# An antibody Fv against the phytocyanin domain of early nodulin-like protein 10

Target, the phytocyanin domain of Arabidopsis thaliana early nodulin-like protein 10: REILVGGKSNTWKAPESRDETLNQWSGRTRFKIGDSLLWKYNAENDSVLQVRQTDYERCDRSEPIRGYKDGHTNIELKRSGPFYFISGEEGHCQRGEKLRVVVLS

Starting Fv: VH: QVQLQQSGPRLVRPSQTLSLTCAISGDSNPHGWRNLSWIRQSPSRGLEWLGRTSLLFPVRNDYAVSVKSRITVNPDTSRNQFTLQLNSVTPEDTALYYCARREFTDDDETIYYWGQGTLVTVSS VL: QSALTQPASVSGSPGQSITISCTGTSSDVGDYQYVTWYQQHPDKAPKVLLYYVNKHVSGVSSRFSGSKSGNTASLTISGLQAEDQADYHCSSRAPNTPYVFGGGTKLTVL

This is the structural model for those sequences.
Amino acid sequence: REILVGGKSNTWKAPESRDETLNQWSGRTRFKIGDSLLWKYNAENDSVLQVRQTDYERCDRSEPIRGYKDGHTNIELKRSGPFYFISGEEGHCQRGEKLRVVVLS
Amino acid sequence: QVQLQQSGPRLVRPSQTLSLTCAISGDSNPHGWRNLSWIRQSPSRGLEWLGRTSLLFPVRNDYAVSVKSRITVNPDTSRNQFTLQLNSVTPEDTALYYCARREFTDDDETIYYWGQGTLVTVSS
Amino acid sequence: QSALTQPASVSGSPGQSITISCTGTSSDVGDYQYVTWYQQHPDKAPKVLLYYVNKHVSGVSSRFSGSKSGNTASLTISGLQAEDQADYHCSSRAPNTPYVFGGGTKLTVL
Repeated sequence: REILVGGKSNTWKAPESRDETLNQWSGRTRFKIGDSLLWKYNAENDSVLQVRQTDYERCDRSEPIRGYKDGHTNIELKRSGPFYFISGEEGHCQRGEKLRVVVLS
Repeated sequence: QVQLQQSGPRLVRPSQTLSLTCAISGDSNPHGWRNLSWIRQSPSRGLEWLGRTSLLFPVRNDYAVSVKSRITVNPDTSRNQFTLQLNSVTPEDTALYYCARREFTDDDETIYYWGQGTLVTVSS
Repeated sequence: QSALTQPASVSGSPGQSITISCTGTSSDVGDYQYVTWYQQHPDKAPKVLLYYVNKHVSGVSSRFSGSKSGNTASLTISGLQAEDQADYHCSSRAPNTPYVFGGGTKLTVL
């Protein structure tokens, strides 16, 4: 099953004060092993990094597990537990463009 | 299996450029983010991280403050190797030099590879 | 000089536990989780044992464990064996900065 991040298009961006955060969305969404996350974004202005928890918490973009800047990022969830994603663009993670996903078995 | 094999001169004169090569074998798949580093070791300073280059997005080049004005780390993917260049060497640059590679498995676990080490003496 | 402080040497008898300390500052060890431990036998390259304070590299024995309190990280080796005789190094960093190393500790198994 492919799951569009944010549940609709144009959600991978720094949240506005009135908009629902991506982590609120992920907290309401069930993820299972074998599901795929789909990001759609403008590759000229954004990117997706999969990172470890400490890098997610500190917005450290220097040592990602995986990095994408293709505008149509598909990542399969191959294990249970938490997954952490941040934007690779300077300042975006600090402004809240980040996502934590918890995969249930 | 990935292996790192180092080559380069063992004696370099002061003011010259130290150049070392790290050749990578057993790596048939050019995918995944990876970090390629140089580290040196001397009795007076112990281990010292010098610099790195990373492949795939994001591409980064980072160098230790102590050497950043003199150092370059370059990948050469066509030859499956990467190099260290350290300009304007002095006897203080005499050390055992290691190359290292860090990457991730499909299960997001970290794997480290090290070269065998090259002892470089800087002397007249 | 090294940025992180380690004891120059430690010793222990087979079967016992020993601990090697690595002391830095709040700017590296204290506030962050980027501590890495290395084992180095004579004439060999370093081998990473633990990273992120306490996470094992695959294949590393559970006899090696890591912890951190305040500005000091610790490597503990339980069930000490003769092959554990080696030099041990630590490194740390802050986010987006280069690693710095400790001075190294020589472990002697008596």

Binder residues carry H: or L: for the heavy or light chain and are numbered sequentially along each; target residues have no prefix. All structures and changes in binding described here come from computation, not experiment.

The site combines a patch of L49, P64, I65, G67 and Y68 with basic R52, R58, R66, K78 and R79 and acidic D55, D60 and E63. Initially, H:F57 lies across S47, L49 and G67 through K69, while H:F104 covers I65. Salt bridges join H:D108 to R66 and R79, H:R102 to E63, and L:R93 to D60. Each mutant is built on and compared with the template, the best design so far.

## H:N35->W, H:F104->Y and L:T97->N

With H:N35->W, H:F104->Y and L:T97->N, predicted binding is reduced. The new CDR-H1 tryptophan reaches P64, where asparagine had no stable partner. H:Y104 stays against I65, and L:N97 makes no lasting contact. The Fv shifts and H:F57 leaves G67 through K69, possibly to accommodate the added bulk. The template stands.

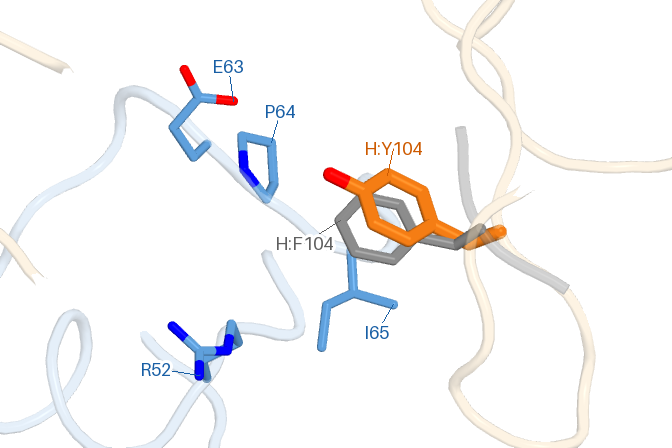
H:F104->Y beside R52, E63, P64 and I65, with the old side chain gray, the new one orange and target residues blue. Throughout, dashed lines are the polar contacts of just the one model drawn; the description keeps to bonds found in a majority of the models.

## H:R52->H, H:R60->Y and L:Y51->D

Combining H:R52->H, H:R60->Y and L:Y51->D leaves predicted binding essentially unchanged. In CDR-H2, histidine preserves the hydrogen bond to the S62 backbone, and tyrosine still rests against S62. The framework aspartate gains a salt bridge to R52, but H:F57 loses G67 through K69. Gains and losses may cancel, and nothing is carried forward.

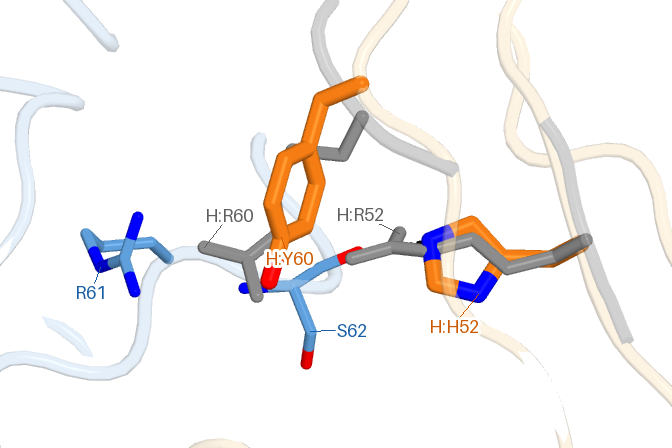
H:R60->Y and H:R52->H near R61 and S62, with the old binder superimposed on the new pose.

## L:Y34->H

L:Y34->H probably reduces predicted binding. This CDR-L1 tyrosine hydrogen-bonds to D55, whereas histidine only grazes D55 and R52, perhaps because it lacks the reach. Elsewhere, H:D108 loses its salt bridges to R66 and R79. Tyrosine stays.

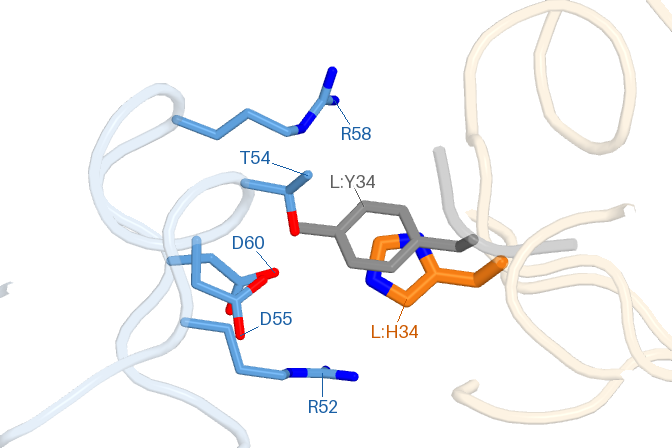
L:Y34->H among R52, T54, D55, R58 and D60.

## H:F57->N, L:R93->N and L:N96->V

The modelled interface deteriorates sharply under H:F57->N, L:R93->N and L:N96->V, and the mutant is dropped. It has no reliable placement, so its contacts cannot be read. Removing the broad CDR-H2 ring and the CDR-L3 charge that paired with D60 are both plausible causes; L:N96 had no regular contact to lose.

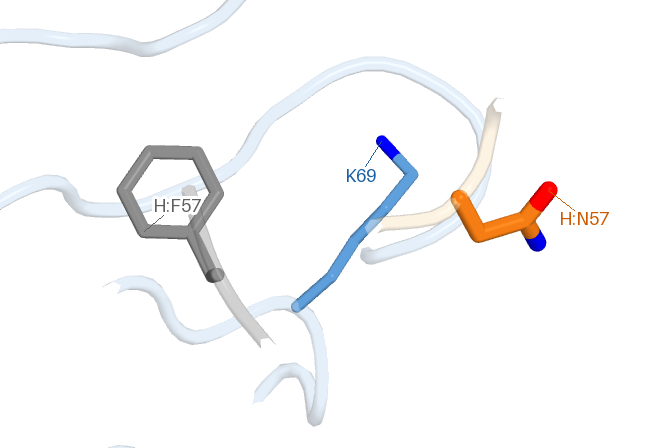
H:F57->N near K69, with the old binder overlaid on the new pose.

## H:W33->M

After H:W33->M, predicted binding is about the same. The flexible methionine keeps this CDR-H1 position against P64 and extends to R66 and G67, while H:D106 and H:D108 lose their polar bonds to R66. An aromatic ring seems dispensable here, although the template retains it.

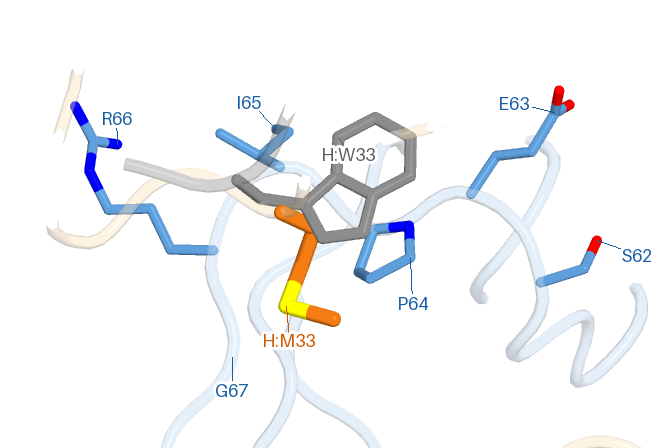
H:W33->M along the target segment from S62 to G67.

## H:R60->Y, H:R102->Y and H:D108->W

Together, H:R60->Y, H:R102->Y and H:D108->W greatly reduce predicted binding. No dependable pose emerges, and the template is kept. Because H:Y60 was tolerated in an earlier combination, suspicion falls on CDR-H3, where bulky neutral rings replace the charges that paired with E63, R66 and R79.

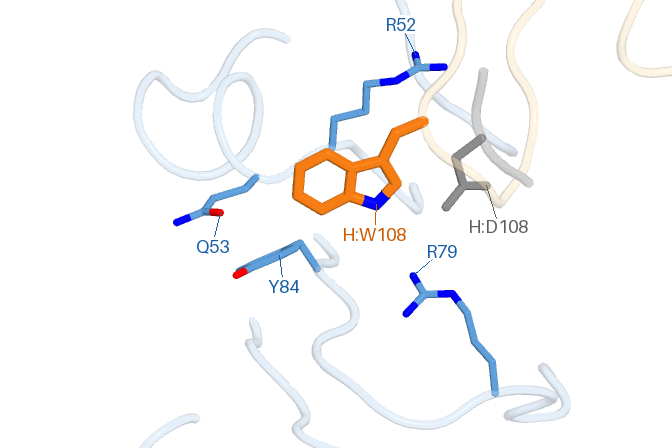
H:D108->W near R52, Q53, R79 and Y84, with the old binder superimposed on the new pose.

## H:D106->W

The modelled interface improves with H:D106->W, which enters the template. The CDR-H3 aspartate bonded to R66 through its backbone; tryptophan merely brushes Q50, R66 and K78. H:W33 gains a backbone-to-backbone hydrogen bond with I65 and H:F104 reaches P64, yet H:D108 loses its salt bridges. These contacts do not clearly explain the gain.

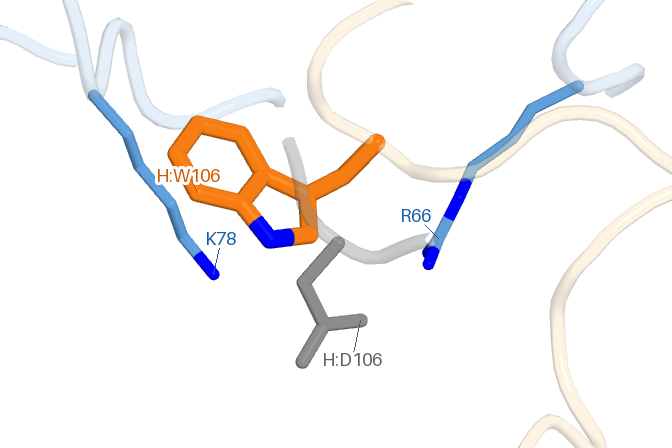
H:D106->W beside R66 and K78.

## L:P98->N

L:P98->N makes no appreciable difference to predicted binding and is not adopted. The CDR-L3 proline only skims E63, and asparagine finds no steady partner, suggesting that this side chain contributes little.

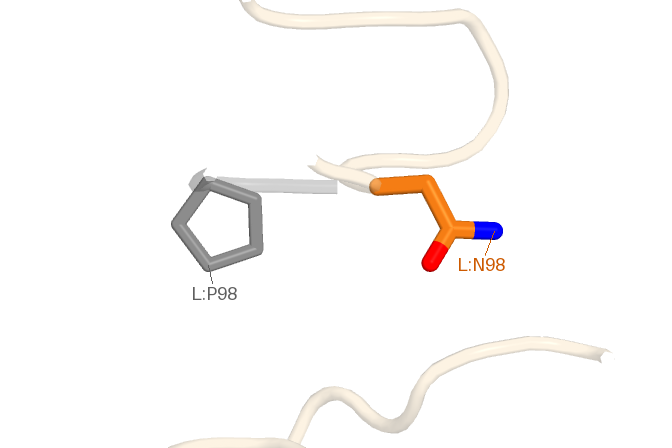
L:P98->N with the old binder overlaid on the new pose and no target residue near enough to draw.

## H:R102->N, H:F104->A and L:Y52->Q

Predicted binding is much reduced by H:R102->N, H:F104->A and L:Y52->Q, so none is retained. The mutant cannot be placed with confidence. It gives up the charge facing E63, the CDR-H3 ring covering R52 and E63 through I65, and the CDR-L2 ring against R52. Any of these losses could be responsible.

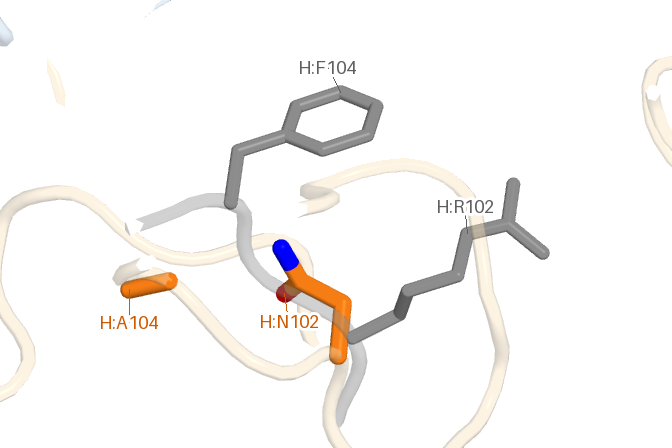
H:F104->A and H:R102->N with the old binder superimposed on the new pose and no target residue within drawing range.

## H:H31->D, H:F104->Y and L:D31->Y

With H:H31->D, H:F104->Y and L:D31->Y, the modelled interface improves greatly, and this mutant becomes the template. In CDR-L1, L:Y31 still lies against R58 but exchanges a salt bridge for a hydrogen bond from its own backbone. H:D31, like the histidine before it, only grazes R66, and H:Y104 narrows its contacts to I65. Nearby, H:R34 and H:T105 engage R66, and H:D107 meets R79.

The benefit may lie in this wider fit around the target's arginines. No substitution can be credited alone, and H:F104->Y has already appeared in a poorer mutant.

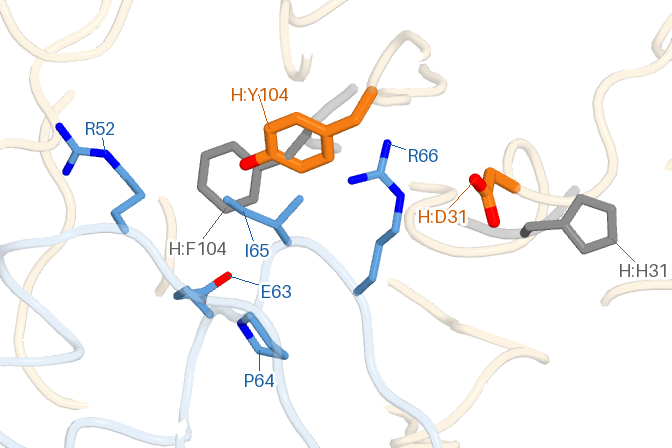
H:F104->Y and H:H31->D with R52 and E63 through R66.

## H:F57->V, H:R60->S and L:Q33->D

H:F57->V, H:R60->S and L:Q33->D strongly reduce predicted binding and are discarded. Of the surface that phenylalanine covered, valine touches only G67, and serine loses arginine's hydrogen bond to the S62 backbone. The Fv shifts, taking H:P58 away from L49 and P64. A new salt bridge from L:D33 to R52 apparently cannot offset the smaller CDR-H2 side chains.

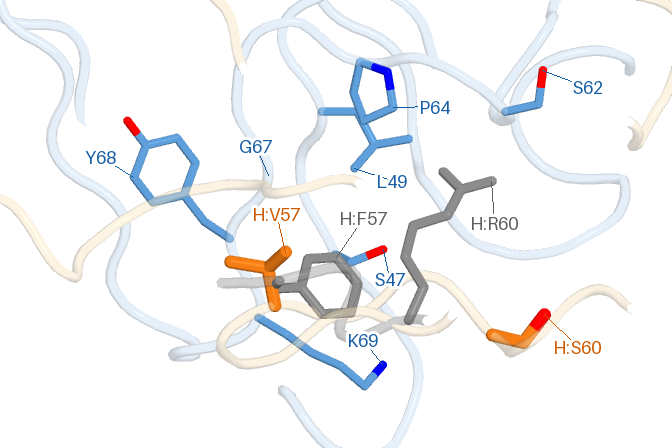
H:F57->V and H:R60->S with S47, L49, S62, P64 and G67 through K69.

## H:W106->E, L:Y32->H and L:P98->N

Predicted binding is slightly improved by H:W106->E, L:Y32->H and L:P98->N, and all join the template. Glutamate keeps the contact that tryptophan has by now formed with K78 and adds a salt bridge to it. L:H32 skims T54 instead of R58 and D60, while L:N98 has no lasting contact. The charge pair is a reasonable explanation, though it is not tested alone.

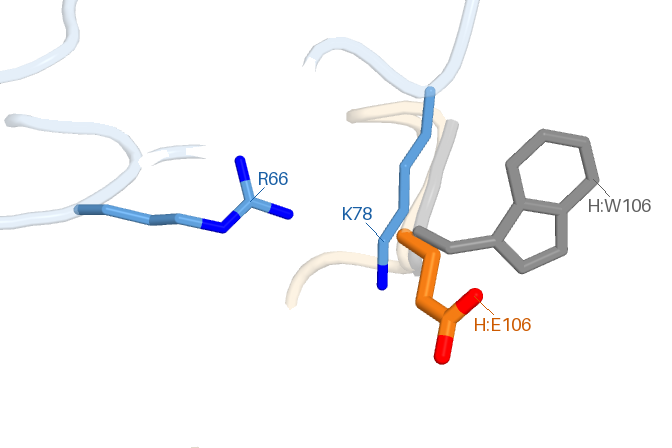
H:W106->E beside R66 and K78.

## H:D108->L, L:Y31->Q and L:Q33->T

Under H:D108->L, L:Y31->Q and L:Q33->T, the modelled interface deteriorates markedly. Leucine keeps the backbone hydrogen bond to R52 and touches I65, but cannot reproduce the carboxylate's bonds to Q50, R66 and R79. L:Q31 stays against R58 without its backbone hydrogen bond. These losses seem to outweigh a new hydrogen bond from L:T33 to T54, and the template stands.

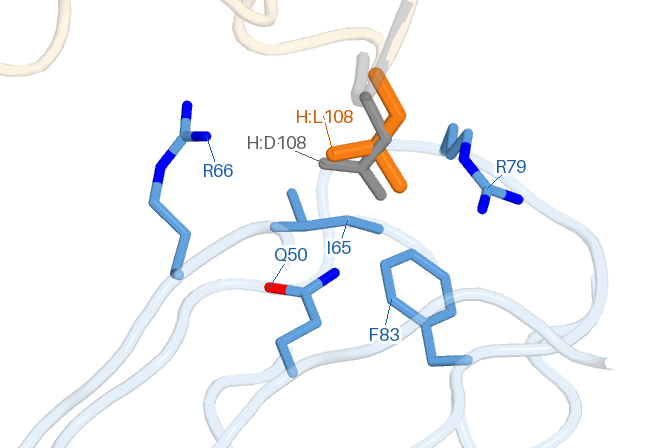
H:D108->L among Q50, I65, R66, R79 and F83.

## H:R34->V, H:N35->L and L:Q33->D

Predicted binding holds roughly level with H:R34->V, H:N35->L and L:Q33->D, which are not carried forward. Neither new CDR-H1 residue engages the target, so arginine's contacts with R66 and the I65 backbone disappear. Compensation may come from L:D33, which pairs with R52 and hydrogen-bonds to T54, and from a salt bridge between H:D31 and R66.

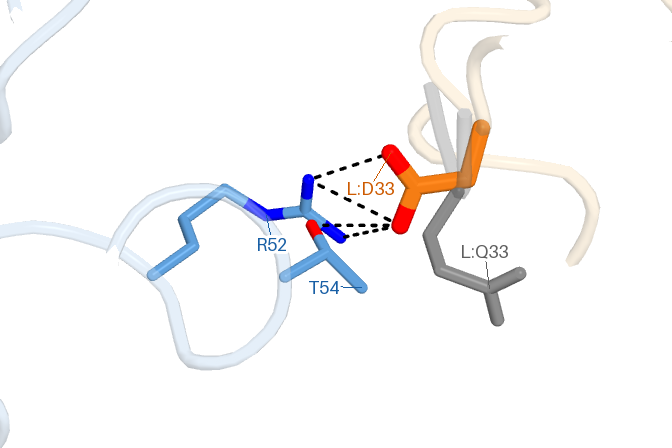
L:Q33->D beside R52 and T54.

## H:R34->M, L:Y31->L and L:Y52->Q

A large reduction in predicted binding follows H:R34->M, L:Y31->L and L:Y52->Q, leaving the template in place. The new residues still touch R66, R58 and R52, respectively, and glutamine hydrogen-bonds to R52. However, the old hydrogen bonds to I65, R58 and T54 vanish, as do CDR-H3 bonds to Q50, R66 and R79. Since replacing H:R34 was tolerated in another combination, the lost tyrosines are the likelier cause.

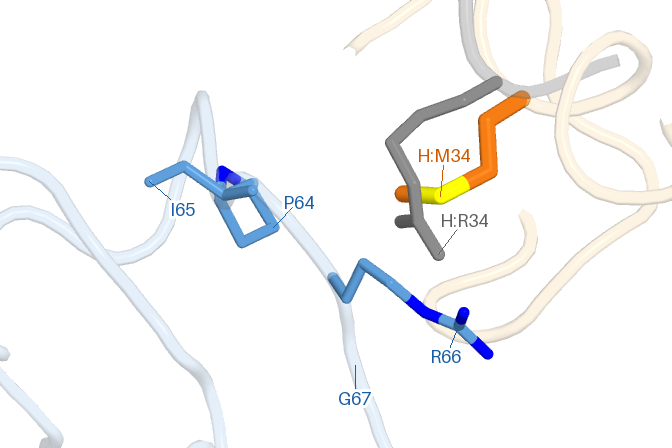
H:R34->M beside P64, I65, R66 and G67.

## What the target asks of a binder

The best design overall: VH: QVQLQQSGPRLVRPSQTLSLTCAISGDSNPDGWRNLSWIRQSPSRGLEWLGRTSLLFPVRNDYAVSVKSRITVNPDTSRNQFTLQLNSVTPEDTALYYCARREYTEDDETIYYWGQGTLVTVSS VL: QSALTQPASVSGSPGQSITISCTGTSSDVGYHQYVTWYQQHPDKAPKVLLYYVNKHVSGVSSRFSGSKSGNTASLTISGLQAEDQADYHCSSRAPNTNYVFGGGTKLTVL

It differs from the start by H:H31->D, H:F104->Y, H:D106->E (by way of tryptophan), L:D31->Y, L:Y32->H and L:P98->N. Its predicted binding is greatly improved, and its interface is modelled with confidence.

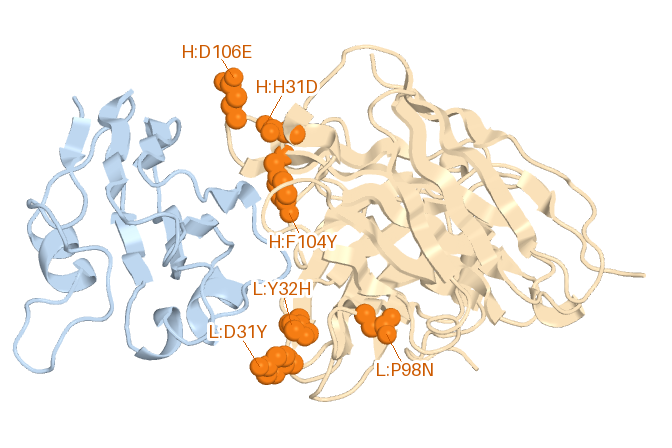
The final complex, with the target pale blue, the binder pale orange and side chains that differ from the start as orange spheres.

The predictions favor a binder that matches both charged regions. Acidic H:D108 faces Q50, R66 and R79, while basic H:R102 and L:R93 meet E63, the latter also pairing with D55 and D60. At H:106, tryptophan is preferred to aspartate, and glutamate, which pairs with K78, may be slightly better still.

They also favor aromatic side chains around these charges: H:F57 across L49 and G67 through K69, a ring at H:104 over I65, and tyrosines at L:31, L:34 and L:52 along R52, T54, D55 and R58. Most of this evidence comes from combined substitutions, so individual contributions remain inferred.

H:33 and L:98 tolerate the single substitutions tried. The changes to avoid, on these predictions, are shrinking the aromatic side chains just listed and neutralizing H:D108, H:R102 or L:R93. An extra salt bridge elsewhere is no guarantee of better predicted binding.